# Mutating an antibody Fv against an ArnR1-like winged helix-turn-helix protein

Our target is an ArnR1-like winged helix-turn-helix domain-containing protein from candidate division MSBL1.

Target sequence: MRRSKYEVVRDILALAGERSSLSKSKIKRKVGLNYTQVEKYISHLQDKGILLEGREGNPETKYKVSEKGRELKEKLDDVTDYL

Starting heavy (HC) and light (LC) variable domains, each numbered sequentially: VH: QVQLQESGPGLVEPSGTLSLTCAVSGGPIGRHWILTWVRQTPGTGLEWIGEIKALTTTNYNPSLKSRVTISVDKSKNQFSLKLSSVIAADTAAYYCARASKTYGLFRYWGQGTLVTVSS VL: DIQMTQSPSSLSASVGDRVSITCRASQNIGNGVNWYQQKPGKAPKLLINAADMLASGVPSRVSGSGSGTDFTLTISSLQSEDFATYYCQQYYNGSWTFGQGTKVEIK

The predicted pose of the binder on its target:
Amino acid sequence: MRRSKYEVVRDILALAGERSSLSKSKIKRKVGLNYTQVEKYISHLQDKGILLEGREGNPETKYKVSEKGRELKEKLDDVTDYL
Amino acid sequence: QVQLQESGPGLVEPSGTLSLTCAVSGGPIGRHWILTWVRQTPGTGLEWIGEIKALTTTNYNPSLKSRVTISVDKSKNQFSLKLSSVIAADTAAYYCARASKTYGLFRYWGQGTLVTVSS
Amino acid sequence: DIQMTQSPSSLSASVGDRVSITCRASQNIGNGVNWYQQKPGKAPKLLINAADMLASGVPSRVSGSGSGTDFTLTISSLQSEDFATYYCQQYYNGSWTFGQGTKVEIK
């Protein structure tokens, strides 16, 4: 059973808790995507303002979820209750 | 969109049970929702009381847990708080809220309702 | 068991003033602080999450900073609608903790 794009996005956004940010390797490993998929999802989410560049000072930390992205994750949780 | 509103008696006798209901509008209560009660006094500020998630799993403030029950009535799209054996210190404004544990915040709040424990 | 200590408890200020409110966590919480504004008779309203990210509809004169244990909320040019009580808040391992609040009053 393939996940919908909405489920994949929700899973990506769920990896970033209050105190965390995302790396490409974490997304690949935890969401179960290949490199091409990770690049496409990250690029799209950055274009939409859902993911932002991480803070400098930690080269392993590349992305964080924007306020728009946090609101989106909460809405995606609600949608998946109806699927 | 999602709106929360508290209701219930504003006055409770000492040793009685404080009972509040939070009506949810703008969407049905879902399994991912974390439904929360928070109270506020001038002396204690904002204090988390407890939550219910997945419609069944509760987690309570250790200082209150022996007296607290939170439950969901999905058919009425409501959740509730019961606080037993109340004392004057339980006089507070009570808020229902929806929490996000993923992001560690309360995004949706009710308007609050004052409950006074008469002496 | 993380304690959040706000400073000051209250302050008096005029429209146009720059004000800063601090919050100290009893242990390192990364960027895990949120800020709320509460006006009399109303529920808290989220202003900032993750230390520095403005919530939707929050004016740009409001900003947040800090990491680790020390966090600051700043209002760069106070407006009449900014007179309120402000709370910091954190969540970790099932523990939701608020600071005691800072009341910003008109001078």

Every structure and outcome we discuss comes from computation, and none from measurement.

## Step 1: LC Y92F

LC Y92F seems inconsequential for predicted binding. In CDR-L3, either ring rests against target Arg19, which suggests the hydroxyl adds little. The starting sequence remains our working design.

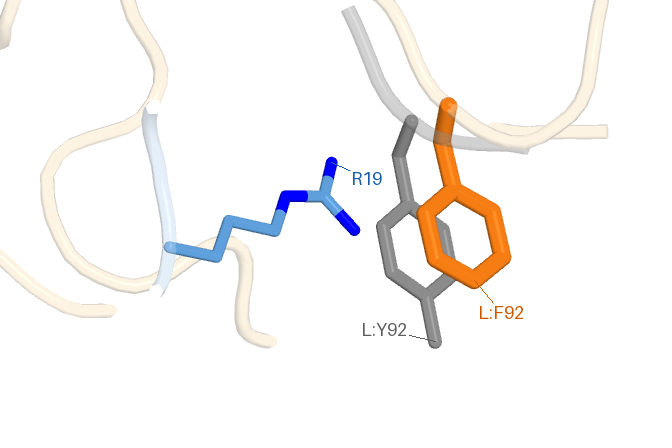
LC Y92F beside target Arg19, with the old side chain gray, the new one orange and the target blue. Here and below, any dashes link polar atoms that lie close in one sampled model; the text goes by what most predictions agree on, which may be fewer bonds.

## Step 2: HC Y103R and L105H

Carrying HC Y103R and L105H, the binder is predicted to interact far more weakly than the working design. In CDR-H3, Tyr103 hydrogen-bonds to the target's Leu13 backbone and lies against its Arg70 and Lys73, while HC Leu105 only grazes target Glu74. An arginine between those positive residues might be repelled, but the mutant cannot be placed reliably, and we cannot separate the two mutations. We keep neither.

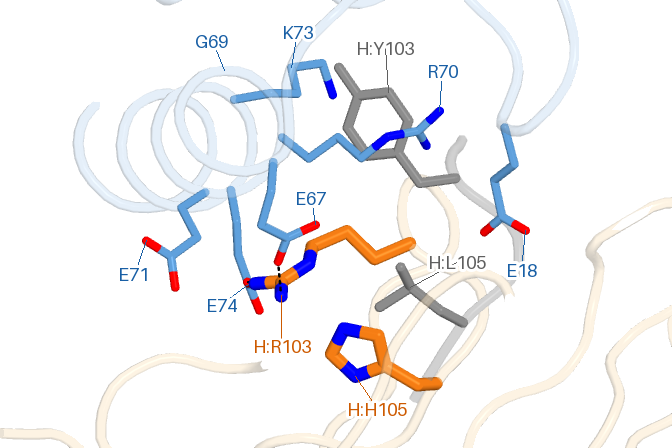
HC Y103R and L105H, with target residues including Arg70, Lys73 and Glu74.

## Step 3: HC S100G

Assuming the binder acquires HC S100G, we expect a far less stable complex. This CDR-H3 serine merely brushes target Glu74, and the mutant's position is uncertain, so contacts do not explain the loss. Perhaps glycine loosens the loop. Serine stays.

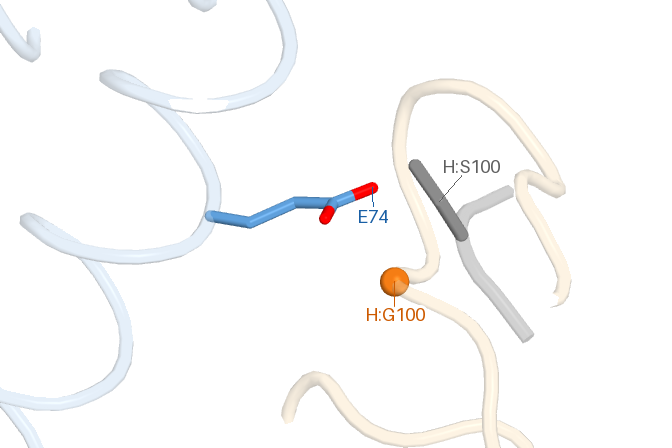
HC S100G near target Glu74.

## Step 4: LC N31I and D52E

Together, LC N31I and D52E appear unfavorable to predicted binding. In CDR-L1, Asn31 skims target Glu18 and Arg19, and in CDR-L2, Asp52 forms a salt bridge with target Lys64. Isoleucine removes a polar group, while glutamate moves the charge farther out. Either could matter, but we have no dependable model of this complex. We drop both.

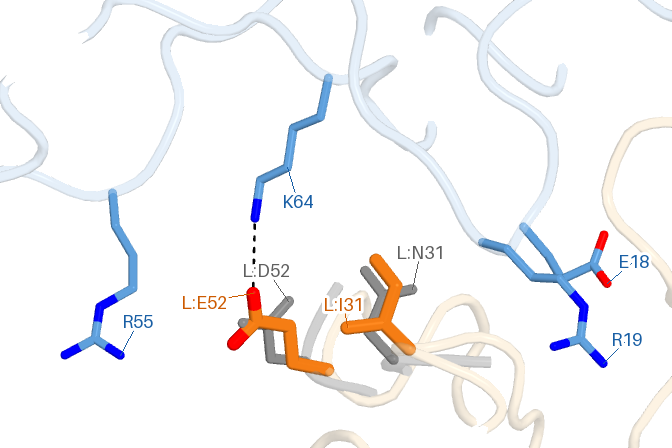
LC N31I and D52E with target Glu18, Arg19, Arg55 and Lys64.

## Step 5: LC L54S

With LC L54S, the modelled interaction about matches that of the working design. Both leucine and serine at this CDR-L2 position make only glancing contact with target Glu67, so the hydrophobic bulk probably contributes little. We stay with leucine.

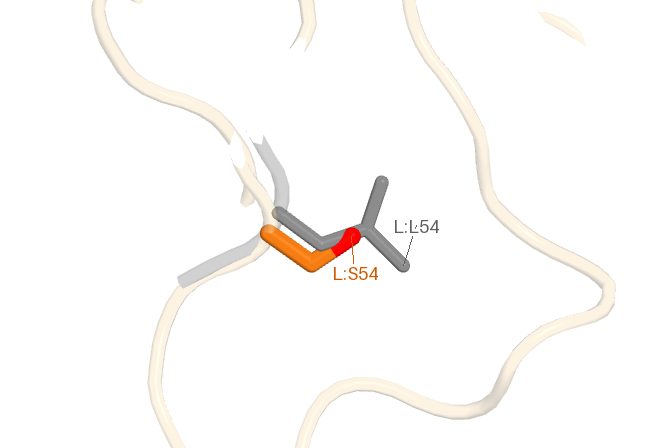
LC L54S, with no target residue close enough to draw.

## Step 6: HC P28Y and T102E

If the binder acquires HC P28Y and T102E, we expect a more stable complex. In CDR-H1, Pro28 has no consistent partner, whereas tyrosine reaches target Tyr82. In CDR-H3, Glu102 preserves threonine's packing against target Ala14 and its backbone hydrogen bond with target Glu18. It also turns a hydrogen bond to target Lys73 into a salt bridge and packs along that lysine.

Nearby, HC His32 gains packing with target Arg10 but loses its hydrogen bond to target Asp81. Aromatic contact and charge pairing could both help, and this step cannot divide the credit. Both mutations enter the working design.

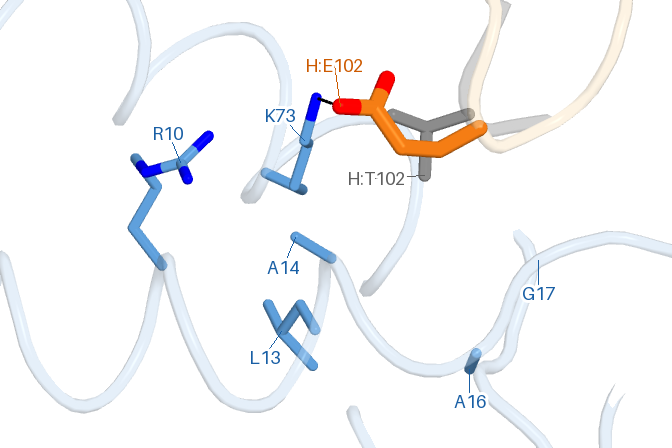
HC T102E among target residues including Arg10, Ala14 and Lys73.

## Step 7: HC A54S

Placed in the working design, HC A54S seems favorable to predicted binding. Neither residue at this CDR-H2 position steadily contacts the target. Elsewhere, HC Tyr28 gains packing and a backbone hydrogen bond with target Asp78, and HC His32 bonds to target Thr80. The benefit may therefore be indirect, through the seating of CDR-H1. We carry serine forward.

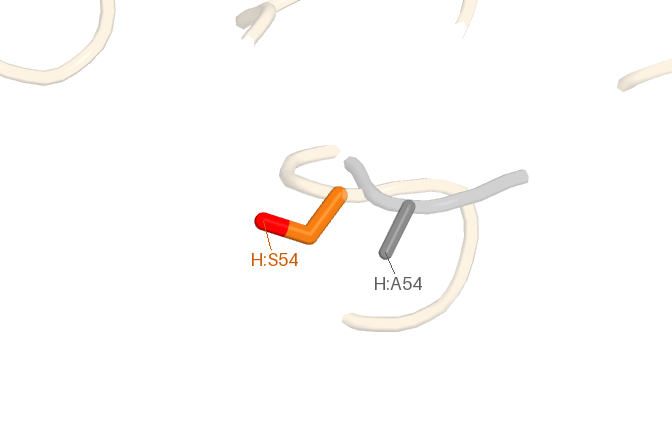
HC A54S, with no target residue within drawing range.

## Step 8: HC Y103F

Carrying HC Y103F, the binder forms a weaker predicted interaction. The ring still lies against target Arg70 and Lys73 and now meets Gly17, but without a hydroxyl it cannot bond to the target's Leu13 backbone. The bridge from LC Asp52 to target Lys64 also disappears. Unlike the hydroxyl in step 1, this one appears to serve as an anchor, so we retain tyrosine.

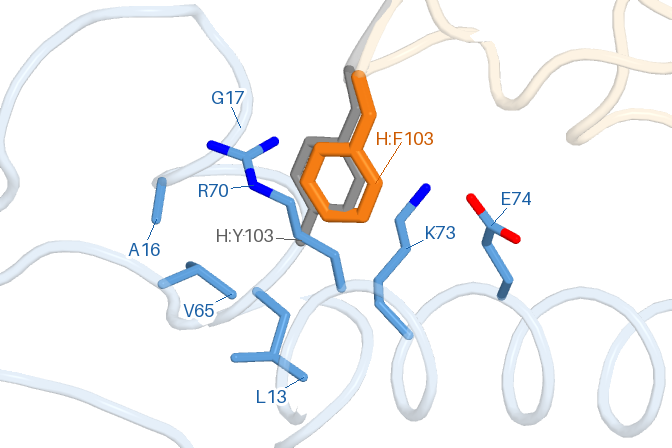
HC Y103F with target residues including Leu13, Gly17, Arg70 and Lys73.

## Step 9: HC E102V

Give the binder HC E102V, and the complex is predicted to be far less stable. In the current working design, HC Glu102 bridges both Arg10 and Lys73 of the target, despite the like charge of target Asp77 nearby. Valine packs against target Ala14 and makes a backbone bond with Glu18, but cannot pair with either positive charge, the likely reason for the loss. HC Tyr28 also lets go of target Asp78. Glutamate stays.

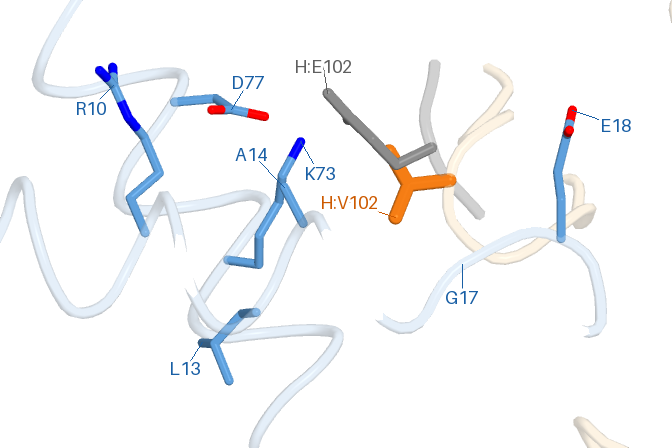
HC E102V with target residues including Arg10, Ala14, Lys73 and Asp77.

## Step 10: LC N49V

LC N49V appears strongly unfavorable to predicted binding. This framework asparagine hydrogen-bonds to target Arg70, whereas valine leans on target Glu67. Other contacts shift too: HC Ser100 gains a bond to target Glu74, while HC Tyr28 loses target Asp78. A nonpolar side chain probably suits this charged patch poorly, and we keep asparagine.

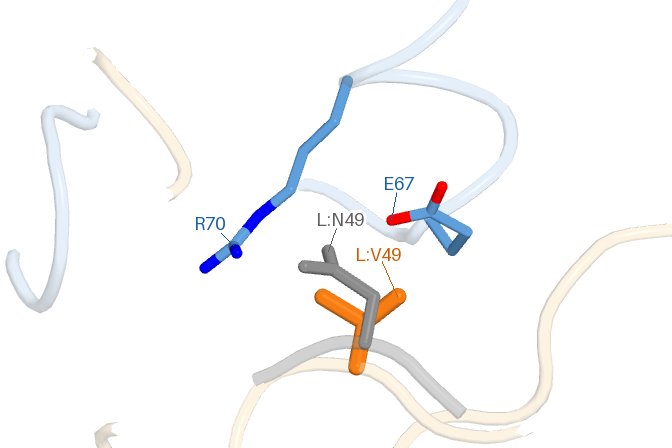
LC N49V near target Glu67 and Arg70, with the old binder laid onto the new pose.

## Step 11: HC S100G

With HC S100G in this updated background, the computed interaction is weaker than the working design's. Serine lightly touches target Lys73, Glu74 and Asp77, and glycine only Asp77. CDR-H1 loses bonds to target Asp78 and Thr80, though it gains one to Asp81. Two losses at a position with so little contact suggest a role in loop shape. We retain serine.

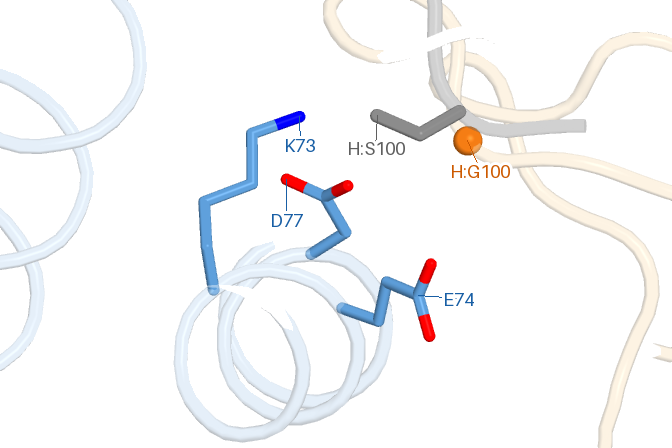
HC S100G beside target Lys73, Glu74 and Asp77.

## Step 12: HC E102Y

Assuming the binder takes on HC E102Y, we expect a much less stable complex. The salt bridges to target Arg10 and Lys73 vanish, and tyrosine only grazes target Ala14, Gly17 and Glu18. A large ring apparently replaces the charge no better than valine does, so we discard it.

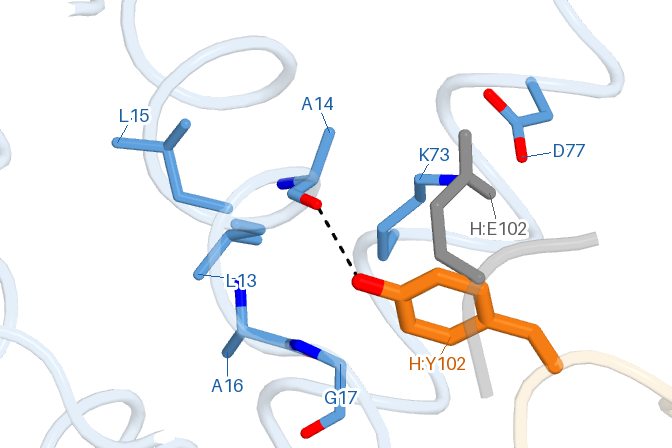
HC E102Y with target residues including Ala14, Gly17 and Lys73.

## Step 13: HC G30A and E102D

HC G30A and E102D together seem highly unfavorable to predicted binding. In CDR-H1, Gly30 just reaches target Asp81, while HC Glu102 holds target Arg10 and Lys73. Aspartate may be too short for those bridges, or alanine may disturb a backbone shape that needs glycine. With no trustworthy placement and neither mutation tested alone, we cannot tell. Both are dropped.

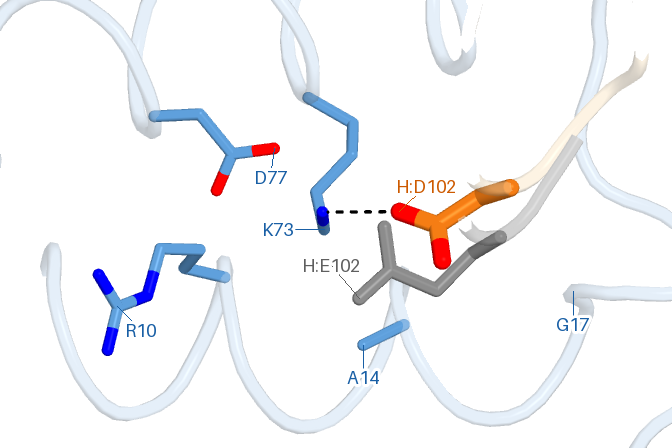
HC E102D with target Arg10, Ala14, Gly17, Lys73 and Asp77.

## Step 14: HC G104P

Carrying HC G104P, the binder forms a stronger predicted interaction than the working design. This CDR-H3 glycine has no lasting contact, whereas proline settles against target Glu18. HC Gly30 gains a backbone bond to target Asp81, although LC Tyr92 loses its packing with target Arg19. Proline may help both by adding contact and by stiffening the loop. We adopt it.

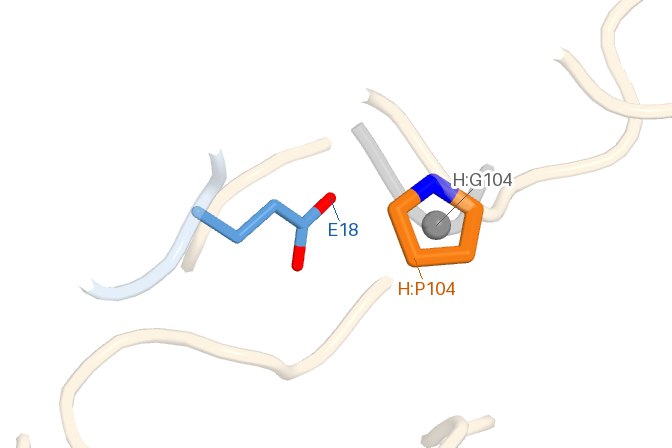
HC G104P beside target Glu18.

## Step 15: LC A55L and Y92R

If the binder acquires LC A55L and Y92R, the complex is expected to be less stable. In CDR-L2, leucine packs against target Glu67, which alanine hardly reaches, but LC Asn49 and Met53 lose contacts with that glutamate. LC Arg92 puts a positive charge near target Arg19, which tyrosine only brushes, and HC Arg107 loses its bridge to target Glu71. Crowding, repulsion or both could be responsible. We keep neither mutation.

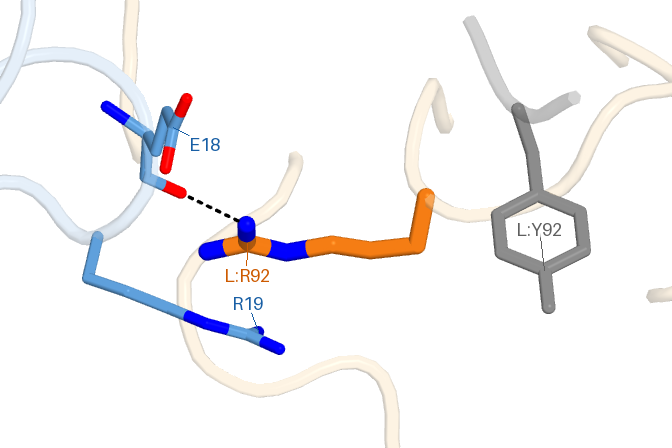
LC Y92R near target Glu18 and Arg19.

## The resulting design: HC P28Y, A54S, T102E and G104P

Our best design carries these four mutations. It is predicted to bind far better than the start, with moderate confidence in the modelled interface.

Final sequence: VH: QVQLQESGPGLVEPSGTLSLTCAVSGGYIGRHWILTWVRQTPGTGLEWIGEIKSLTTTNYNPSLKSRVTISVDKSKNQFSLKLSSVIAADTAAYYCARASKEYPLFRYWGQGTLVTVSS VL: DIQMTQSPSSLSASVGDRVSITCRASQNIGNGVNWYQQKPGKAPKLLINAADMLASGVPSRVSGSGSGTDFTLTISSLQSEDFATYYCQQYYNGSWTFGQGTKVEIK

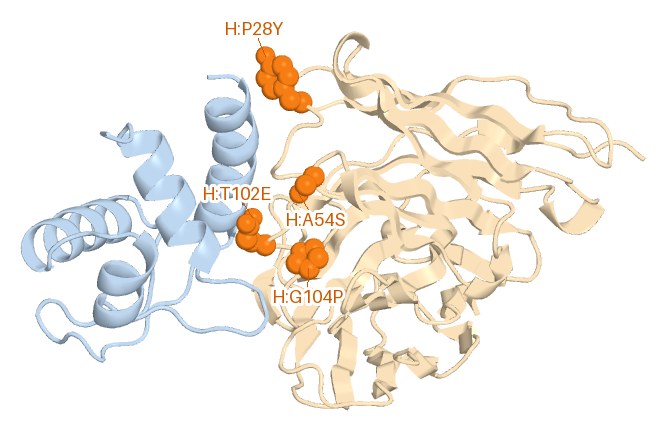
The whole final complex, with the target pale blue, the binder pale orange and the changed side chains as orange spheres.

## What this target wants

The predictions favor a CDR-H3 that matches the target's charges. HC Glu102 pairs with target Arg10 and Lys73, while HC Tyr103 supplies a ring for target Arg70 and Lys73 and a hydroxyl for the Leu13 backbone. Around them, HC Ser100 and Pro104 are preferred to glycine. HC Arg98 and Arg107, never varied here, meet the target's acidic Asp78, Glu67, Glu71 and Glu74.

CDR-H1 covers the target helix from Asp77 to Tyr82 with backbone bonds and the rings of HC Tyr28, His32 and Trp33, perhaps helped indirectly by HC Ser54. LC Asn49 offers a polar partner to target Arg70, and LC Asp52 an acidic one to target Lys64.

The predictions argue against valine or tyrosine at HC 102, losing the hydroxyl at HC 103, and valine at LC 49. More tentatively, since the evidence comes from paired mutations, they discourage shortening HC Glu102 or placing arginine beside the target's own positive residues.